Client: What stands out on this target is a glutamate, the first of three in a row, where a strand gives way to a loop. The target is an HTH domain-containing protein from Fulvivirga, and the binder is an antibody Fv with chains VH and VL.
Target sequence: MTNDEKRNLYLRLDRMIRMKYKGGASALANRLGVSRSTFFRCIEEMKSMGAPIYYNELSQRYCYEEEGSFAFGFIRDITLERRD
Starting VH and VL: VH: QVQLTESGPGLVAPSQSLSITCTVSGFSLTNFDVHWVRQPPGKGLEWLVVITEDGDPYYNSALKSRLSISKDNSKSQVFLKMNSLQTDDTAMYYCARPNSFDYWGQGTTLTVSS VL: DIELTQSPATLSVTPGDSVSLSCRASQSVSSSLHWYQQKSHESPRLLIKYAKTLQSGIPSRFSGSGSGTDFTLSINSVETEDFGMYFCQQSSKTPYTFGGGTKLEIK

Co-folded model of the target and the binder:
Amino acid sequence: MTNDEKRNLYLRLDRMIRMKYKGGASALANRLGVSRSTFFRCIEEMKSMGAPIYYNELSQRYCYEEEGSFAFGFIRDITLERRD
Amino acid sequence: QVQLTESGPGLVAPSQSLSITCTVSGFSLTNFDVHWVRQPPGKGLEWLVVITEDGDPYYNSALKSRLSISKDNSKSQVFLKMNSLQTDDTAMYYCARPNSFDYWGQGTTLTVSS
Amino acid sequence: DIELTQSPATLSVTPGDSVSLSCRASQSVSSSLHWYQQKSHESPRLLIKYAKTLQSGIPSRFSGSGSGTDFTLSINSVETEDFGMYFCQQSSKTPYTFGGGTKLEIK
């Protein structure tokens, strides 16, 4: 998988988390078009980059422990000023 | 700034009910679960209940018959009720934000005494 | 319920000593184990989340290790501000549970 393909995969998973998609690893891996092993690798890589991902068994979805998003590229100053 | 603040009656007689409120700011109750945890004086921490972002409650099974939780997302408030209070319910009551509890309220003391 | 057993109950040390606190779970909690410090009359303070991740603002002399059932909180070169109670907590399965605590006190 190229670096661009990995970045796109991270951003897609981030969006699914922020949009509150229901389901565990199999459901999300299917939506992403990847294997379960690739999905878990993606989760661990995002965690190593600081994404506070956990699986909420009560809500049956992946969640962030803090408000935020995963992003690459240019971040406009106005976006950073809306952190509250 | 993430903040949680508990408010409650302070002193309650045995057999009565506790009603306490957690008021939150700096985050939306639609995006985070909120938990209640208590600590008797000089003792350890006991988890009581969670209300999820979707509004579903999950209770500590040992206390489930006496606990009730609800919330009002628009007022940023979580409500805990506990019935049939006894002296061993005397404790500090905290609300906290999961999953690793990185934000706690300052707590509100409940004393159950005649 | 998942029981968390902390040992020792009390550690008496001199500032500058290095210590390890143990937390053992009655069944696997994977990495869903967190460590807190609590000083008298204060709310708990998160130190380590998910077994090994240092919480923002916590001194690097704190570290965590373990997975499954056996977990350790380590403090390298204890400072006077570190004395107090330490609790582990699991978030793997409801009801969430806390260990009984380890008191870190000056010798």
């Amino acid at each position: 998988m190229t670096n661009d393909e990995k970045r796109n995969l991270y951003l897609r998973l981030d969006r699914m988390i922020r949009m509150k998609y229901k389901g565990g690893a199999s459901a999300l891996a299917n939506r992403l078009g990847v294997s379960r092993s690739t999905f878990f690798r993606c989760i661990e890589e995002m965690k190593s980059m600081g994404a506070p991902i956990y699986y909420n068994e009560l809500s049956q979805r992946y969640c962030y422990e803090e408000e935020g998003s995963f992003a690459f590229g240019f971040i406009r100053d106005i976006t950073l000023e809306r952190r509250d | 700034q993430v903040q949680l603040t508990e408010s409650g009656p302070g002193l309650v007689a045995p057999s009565q009910s506790l009603s306490i409120t957690c008021t939150v700011s700096g985050f939306s109750l639609t995006n985070f679960d909120v938990h209640w945890v208590r600590q008797p004086p000089g003792k350890g921490l006991e988890w009581l209940v969670v209300i999820t972002e979707d509004g579903d409650p999950y209770y500590n099974s040992a206390l489930k018959s006496r606990l009730s939780i609800s919330k009002d997302n628009s007022k940023s408030q979580v409500f805990l009720k506990m019935n049939s209070l006894q002296t061993d319910d005397t404790a500090m009551y905290y609300c906290a934000r999961p999953n690793s509890f990185d934000y706690w309220g300052q707590g509100t003391t409940l004393t159950v005494s005649s | 319920d998942i029981e968390l057993t902390q040992s020792p109950a009390t550690l008496s040390v001199t500032p500058g000593d290095s210590v390890s606190l143990s937390c053992r779970a009655s069944q696997s909690v994977s990495s869903s184990l967190h460590w807190y410090q609590q000083k008298s009359h204060e709310s708990p303070r998160l130190l380590i989340k998910y077994a090994k991740t240092l919480q923002s603002g916590i001194p690097s002399r704190f570290s965590g290790s373990g997975s499954g059932t056996d977990f350790t909180l380590s403090i390298n070169s204890v400072e006077t501000e570190d004395f107090g109670m330490y609790f582990c907590q699991q978030s793997s399965k409801t009801p969430y549970t806390f260990g009984g605590g380890t008191k870190l006190e000056i010798k």
Counting along each chain as shown, that glutamate is the target's E65. What surrounds it?

Consultant: The target's E66 and E67 follow it, with Y54, N56, L58, R61 and C63 nearby and K20 and K22 at one edge. So the site is acidic in the middle, with an apolar spot at L58 and some positive charge to the side. The structures here are computed, and each binding change reflects how a structure prediction model rates that variant's interface; nothing is measured. The starting Fv is the first working design, and a mutation joins it only if predicted binding improves.

Client: Take VH S100D, in CDR3. S100 hydrogen-bonds to the target's E65 through both its backbone and its side chain. What consequence does the mutation have for binding?

Consultant: Binding is predicted to become much weaker, so S100 stays. The model finds no confident placement for D100. The likely reason is charge: aspartate puts a negative group beside a negative glutamate.

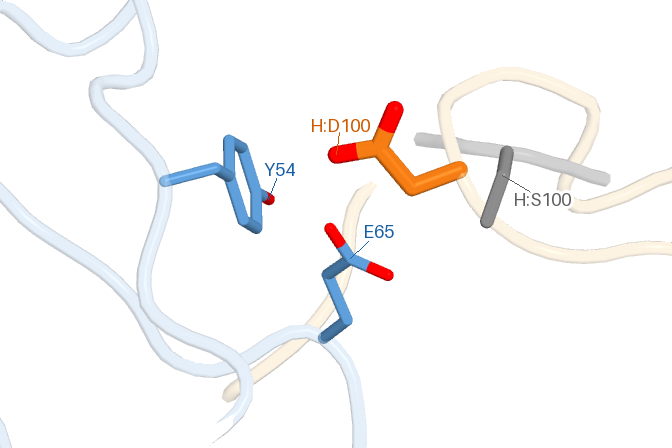
VH S100D beside the target's Y54 and E65, with the old side chain in gray, the new one in orange and the target's residues in blue. Only one of the repeated predictions is pictured each time, with dashes for its possible hydrogen bonds; the description keeps to bonds found in a majority of the models.

Client: On the other chain, VL T94R changes CDR3, where T94 packs against the target's L58. Would you expect it to loosen the hold on the target?

Consultant: Yes, by a wide margin in the prediction, and T94 is kept. R94 has no reliable position in the model. A long, charged arginine probably suits the apolar surface of L58 poorly.

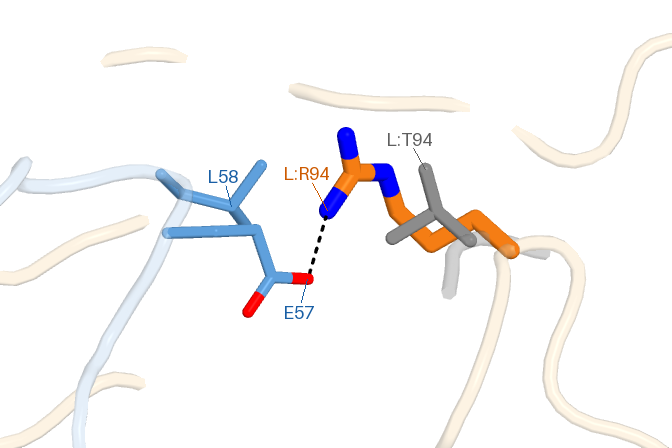
VL T94R near the target's E57 and L58.

Client: VL K49A is a framework mutation. K49 forms a salt bridge with the target's E66. How does the variant stack up against the working design?

Consultant: Behind it, by prediction, so the lysine remains. A49 isn't placed with confidence, and alanine has no charge to offer. Losing a positive group next to several glutamates is the probable cost.

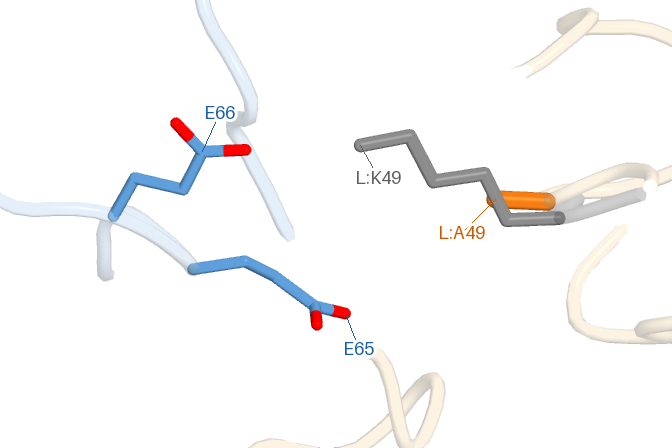
VL K49A near the target's E65 and E66.

Client: Now VH T30K, in CDR1. T30 makes a hydrogen bond to the target's K20 with its backbone. Does the mutation improve recognition?

Consultant: No; predicted recognition is about the same, and the working design keeps T30. K30 makes the same backbone hydrogen bond to K20. That contact doesn't rely on the side chain, which may be why the swap matters so little.

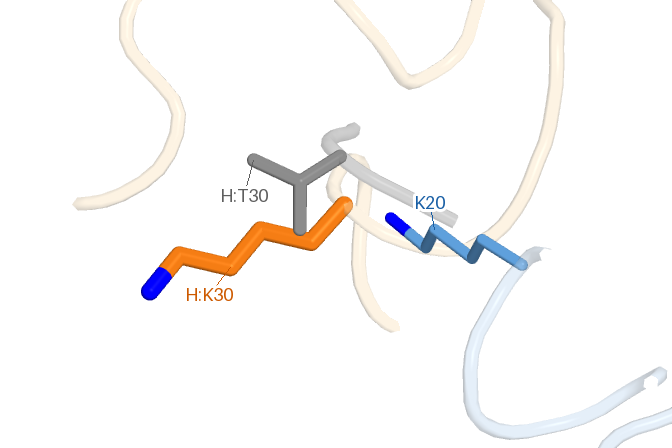
VH T30K at the target's K20.

Client: In VH CDR2, Y58 packs on the target's L58. Is there any benefit from VH Y58T?

Consultant: None; it's a predicted liability, and Y58 stays. The model can't settle T58 in the interface. Threonine lacks the aromatic ring that tyrosine lays against the leucine, which may account for the loss.

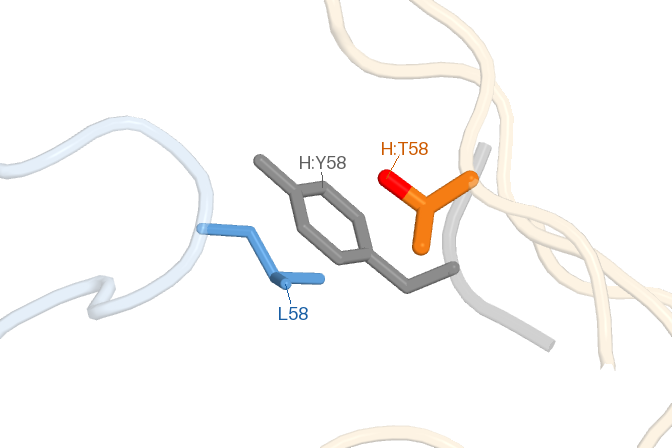
VH Y58T at the target's L58.

Client: VH F27G removes a large side chain from CDR1, though F27 only grazes the target's E67. What happens to binding?

Consultant: Essentially nothing, according to the prediction, so the mutation isn't adopted. G27 has no lasting contact with the target, and VH R97 loses its side-chain hydrogen bond to the backbone of E65. F27 contributes little contact here, which fits the level result.

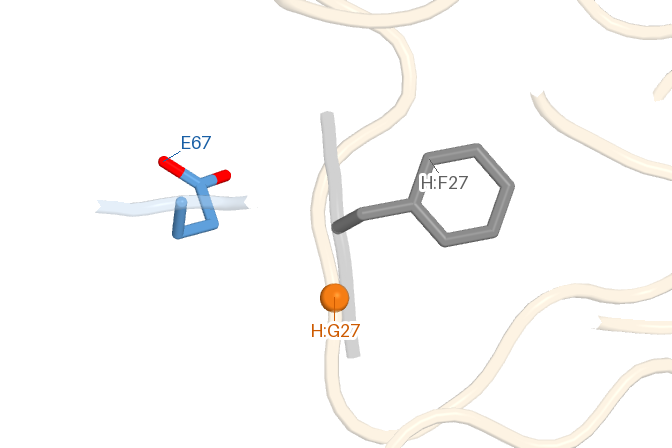
VH F27G near the target's E67.

Client: The next design combines three VH mutations: N31S in CDR1, with P98R and N99H in CDR3. N31 hydrogen-bonds to the target's K20, and P98 lightly touches E65. N99 packs on Y54 and E65 and adds a backbone hydrogen bond to E65. Does the combination loosen the hold?

Consultant: Yes, it's predicted to loosen it greatly, and none of the three is carried forward. No new side chain has a dependable position. The contacts can't say which mutation does the damage, and the extra positive charge of R98 near E65 clearly doesn't rescue the set.

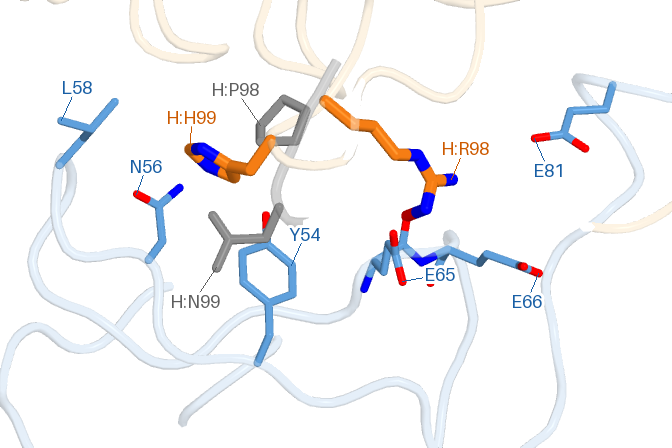
VH P98R and N99H among the target's Y54, N56, L58, E65, E66 and E81.

Client: Back to VH Y58 and its packing on the target's L58. How does VH Y58M compare with the working design?

Consultant: It's predicted to fall behind, so the tyrosine stays. M58 has no confident placement either. Methionine is apolar and fairly large, so a lack of greasy surface isn't an obvious explanation; the missing aromatic ring, absent from threonine too, is a tentative one.

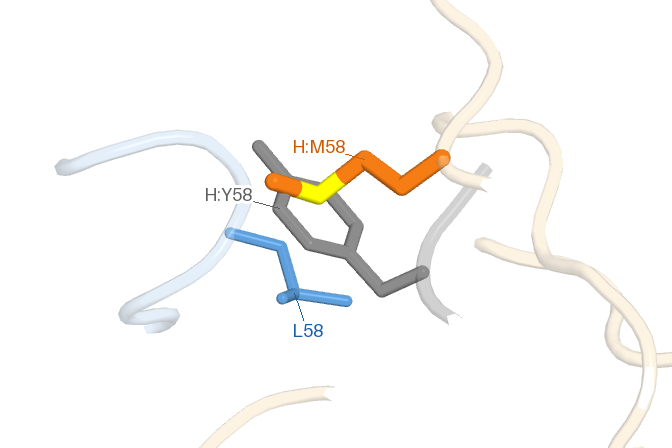
VH Y58M at the target's L58.

Client: VH D33Y alters CDR1, where D33 hydrogen-bonds to the target's N56. Does recognition improve?

Consultant: No, it's predicted to worsen severely, and D33 is retained. The model doesn't place Y33 reliably. Tyrosine is much bulkier than aspartate, so it may simply not fit where D33 meets N56.

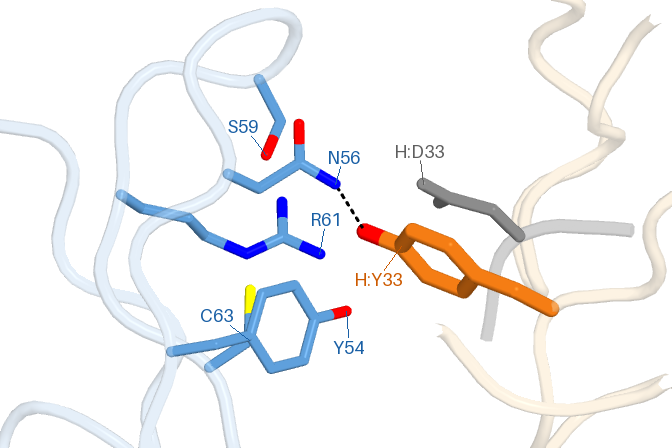
VH D33Y near the target's Y54, N56, S59, R61 and C63.

Client: VH D102, in CDR3, sits close to the target's E66, negative beside negative. Does VH D102S bring any benefit?

Consultant: Yes, a large one by prediction, and S102 enters the working design. The serine itself scarcely meets E66, but neighboring VH Y103 now packs on that glutamate and hydrogen-bonds to it. Relief from the like-charge clash is the likely reason.

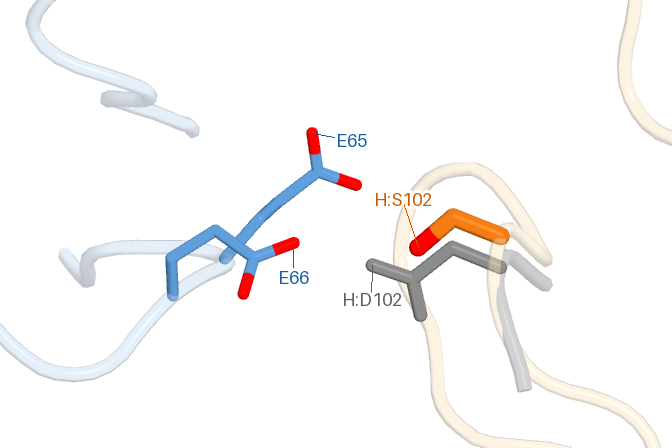
VH D102S near the target's E65 and E66.

Client: With S102 in place, consider VH P98E. P98 still makes only slight contact with the target's E65. What is the consequence?

Consultant: Predicted binding weakens, so P98 remains. Yet E98 gains contacts: it packs on the target's Y54 and E65 and hydrogen-bonds to Y54, while VH Y58 hydrogen-bonds to the backbone of L58. VH N99 loses its backbone hydrogen bond to E65. A new negative charge against E65 probably outweighs the gains.

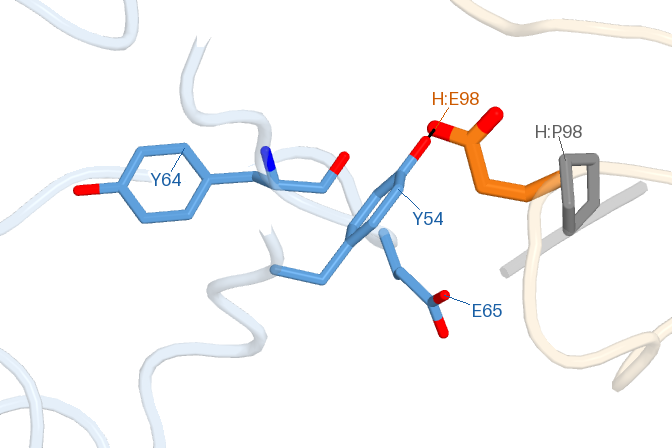
VH P98E near the target's Y54, Y64 and E65.

Client: Another triple in VH: F32R in CDR1, E53W in CDR2 and S102N in CDR3. F32 packs on the target's E65, E66 and E67. E53 packs on R61 and forms a salt bridge with it, and S102 hardly touches E66. Would this loosen the hold?

Consultant: Yes, very much so in the prediction, and the working design is unchanged. All three new residues lack a confident position. The three can't be separated, and the contacts don't show which one is to blame.

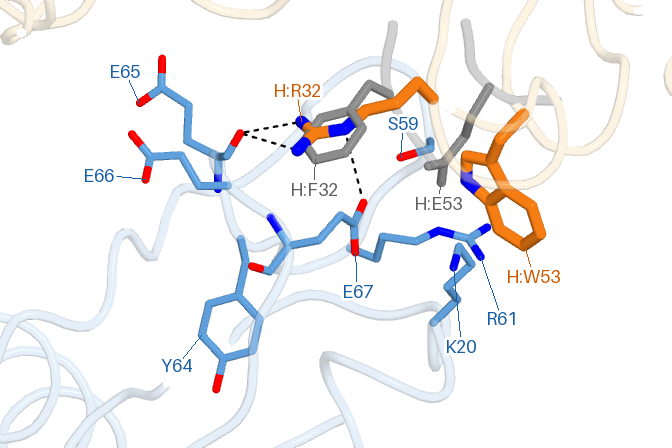
VH F32R and E53W among the target's K20, S59, R61, Y64, E65, E66 and E67.

Client: Position 98 again, this time VH P98V, replacing the proline that lightly touches the target's E65. Where does it stand against the working design?

Consultant: Roughly level, by prediction, so P98 stays. V98 packs on the target's Y54 and E65, but VH N99 and S100 each lose a backbone hydrogen bond to E65. The gain and the losses may cancel out.

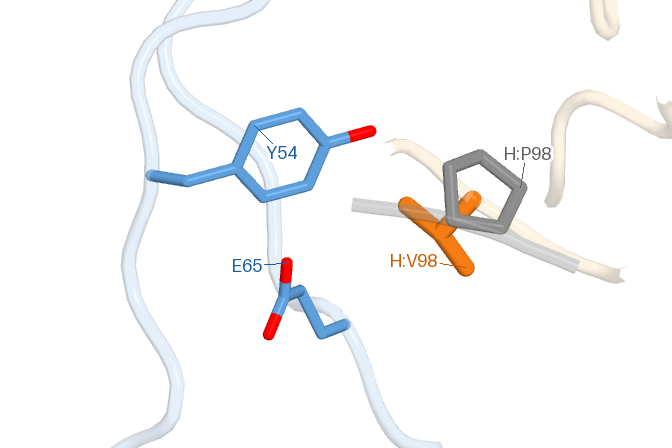
VH P98V near the target's Y54 and E65.

Client: Three more VH mutations arrive together: F27G, Y58I and Y103K. F27 grazes the target's E67, Y58 packs on L58, and Y103 packs on E66 and hydrogen-bonds to it. Is recognition any better?

Consultant: It's predicted to be about the same, so none is adopted. The binder shifts on the target. I58 still packs on L58 and G27 still grazes E67, but K103 has no stable contact. VH R97 trades its contacts with E65 and E66 for a salt bridge to E67, VH P98 and VL K49 pack on E65, and VH T52 leaves L58. With so much moving, the level result can't be assigned to any one mutation.

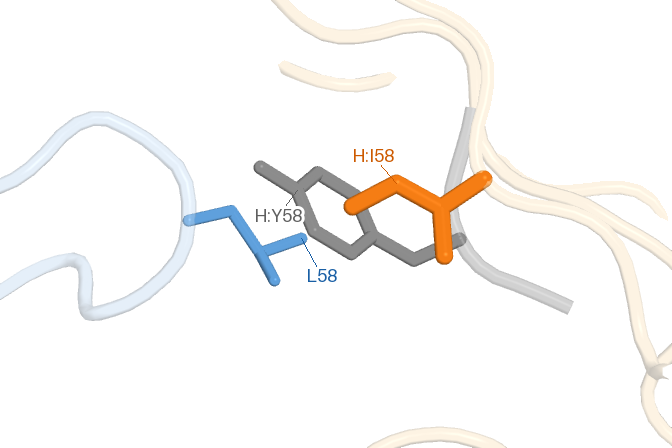
VH Y58I at the target's L58.

Client: VH E53M gives up the salt bridge and packing that E53 has with the target's R61. Is there a benefit in that?

Consultant: Yes, a clear predicted benefit, and M53 joins S102 in the working design. M53 packs on the target's C63, and VH N31 gains a hydrogen bond to E67. Apolar methionine probably suits the cysteine well enough to repay the lost charge pair.

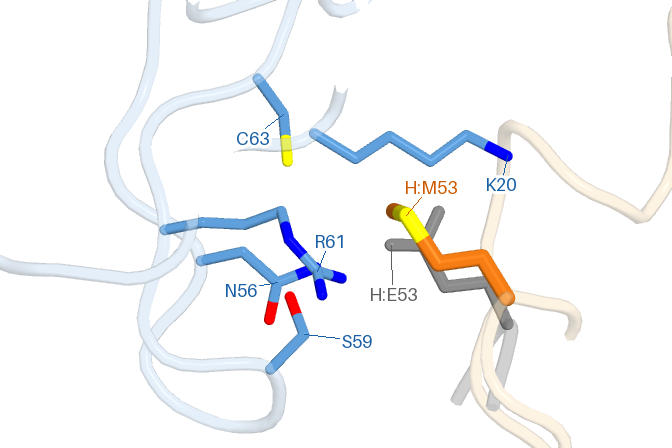
VH E53M near the target's K20, N56, S59, R61 and C63.

Client: One design joins VH S100A and F101M, both in CDR3, with VL Q55H in CDR2. S100 hydrogen-bonds to the target's E65 through backbone and side chain; F101 and Q55 have no steady contact. What does the set do to binding?

Consultant: It's predicted to make binding stronger, and all three mutations are carried forward. None of the new residues holds a steady contact itself. VH N99 now uses its side chain to hydrogen-bond to E65, and VL Y96 packs on L58. Against that, VH N31 lets go of K20, N99 loses its backbone bond to E65, and VL Y50 loses its hydrogen bond there. The contacts don't fully explain the gain or say which mutation earns it.

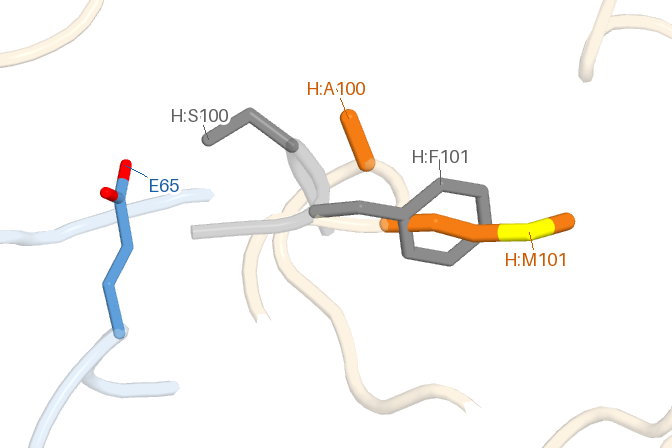
VH S100A and F101M near the target's E65.

Client: So which design is best overall?

Consultant: This one, with VH E53M, S100A, F101M and D102S plus VL Q55H. Its binding is predicted to be far stronger than the starting Fv's, though whether it truly binds is unknown.
Final VH and VL: VH: QVQLTESGPGLVAPSQSLSITCTVSGFSLTNFDVHWVRQPPGKGLEWLVVITMDGDPYYNSALKSRLSISKDNSKSQVFLKMNSLQTDDTAMYYCARPNAMSYWGQGTTLTVSS VL: DIELTQSPATLSVTPGDSVSLSCRASQSVSSSLHWYQQKSHESPRLLIKYAKTLHSGIPSRFSGSGSGTDFTLSINSVETEDFGMYFCQQSSKTPYTFGGGTKLEIK

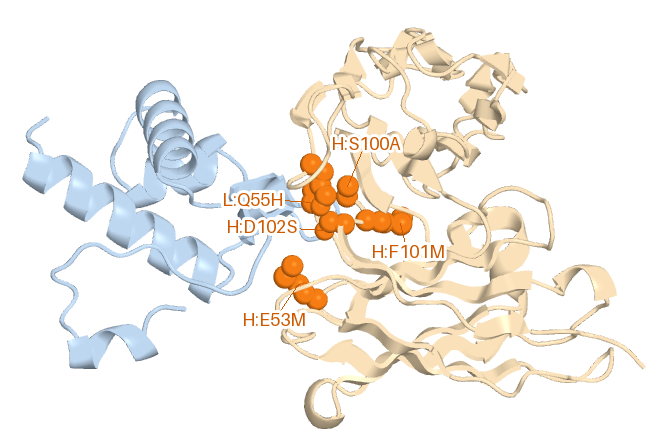
The whole final complex, with the target in pale blue, the binder in pale orange and the side chains that differ from the start as orange spheres.

Client: What does this target want from a binder?

Consultant: The predictions favor matching its charges and its apolar spots separately. Around the target's E65, E66 and E67, they favor keeping the positive charge of VL K49. In the final model VH R97 also pairs with E66, though no mutation tests it. Added negative charge is best avoided at VH 98 and 100, and removing it at VH 102 helps greatly. Positive charge isn't a cure-all, since the triples containing P98R and F32R both fare badly, for reasons that can't be pinned down.

At the target's L58, VH Y58 is the safest choice: threonine and methionine each lose ground, while isoleucine holds level only alongside other mutations. VL 94 should not become arginine. At C63, methionine at VH 53 is favored, even at the cost of a salt bridge to R61. VH D33 should stay to meet N56, as tyrosine there is costly. VH 30 tolerates lysine, and VH 27 tolerates glycine. Alanine at VH 100 comes with a gain, but it shares that with F101M and VL Q55H, so its own value remains open.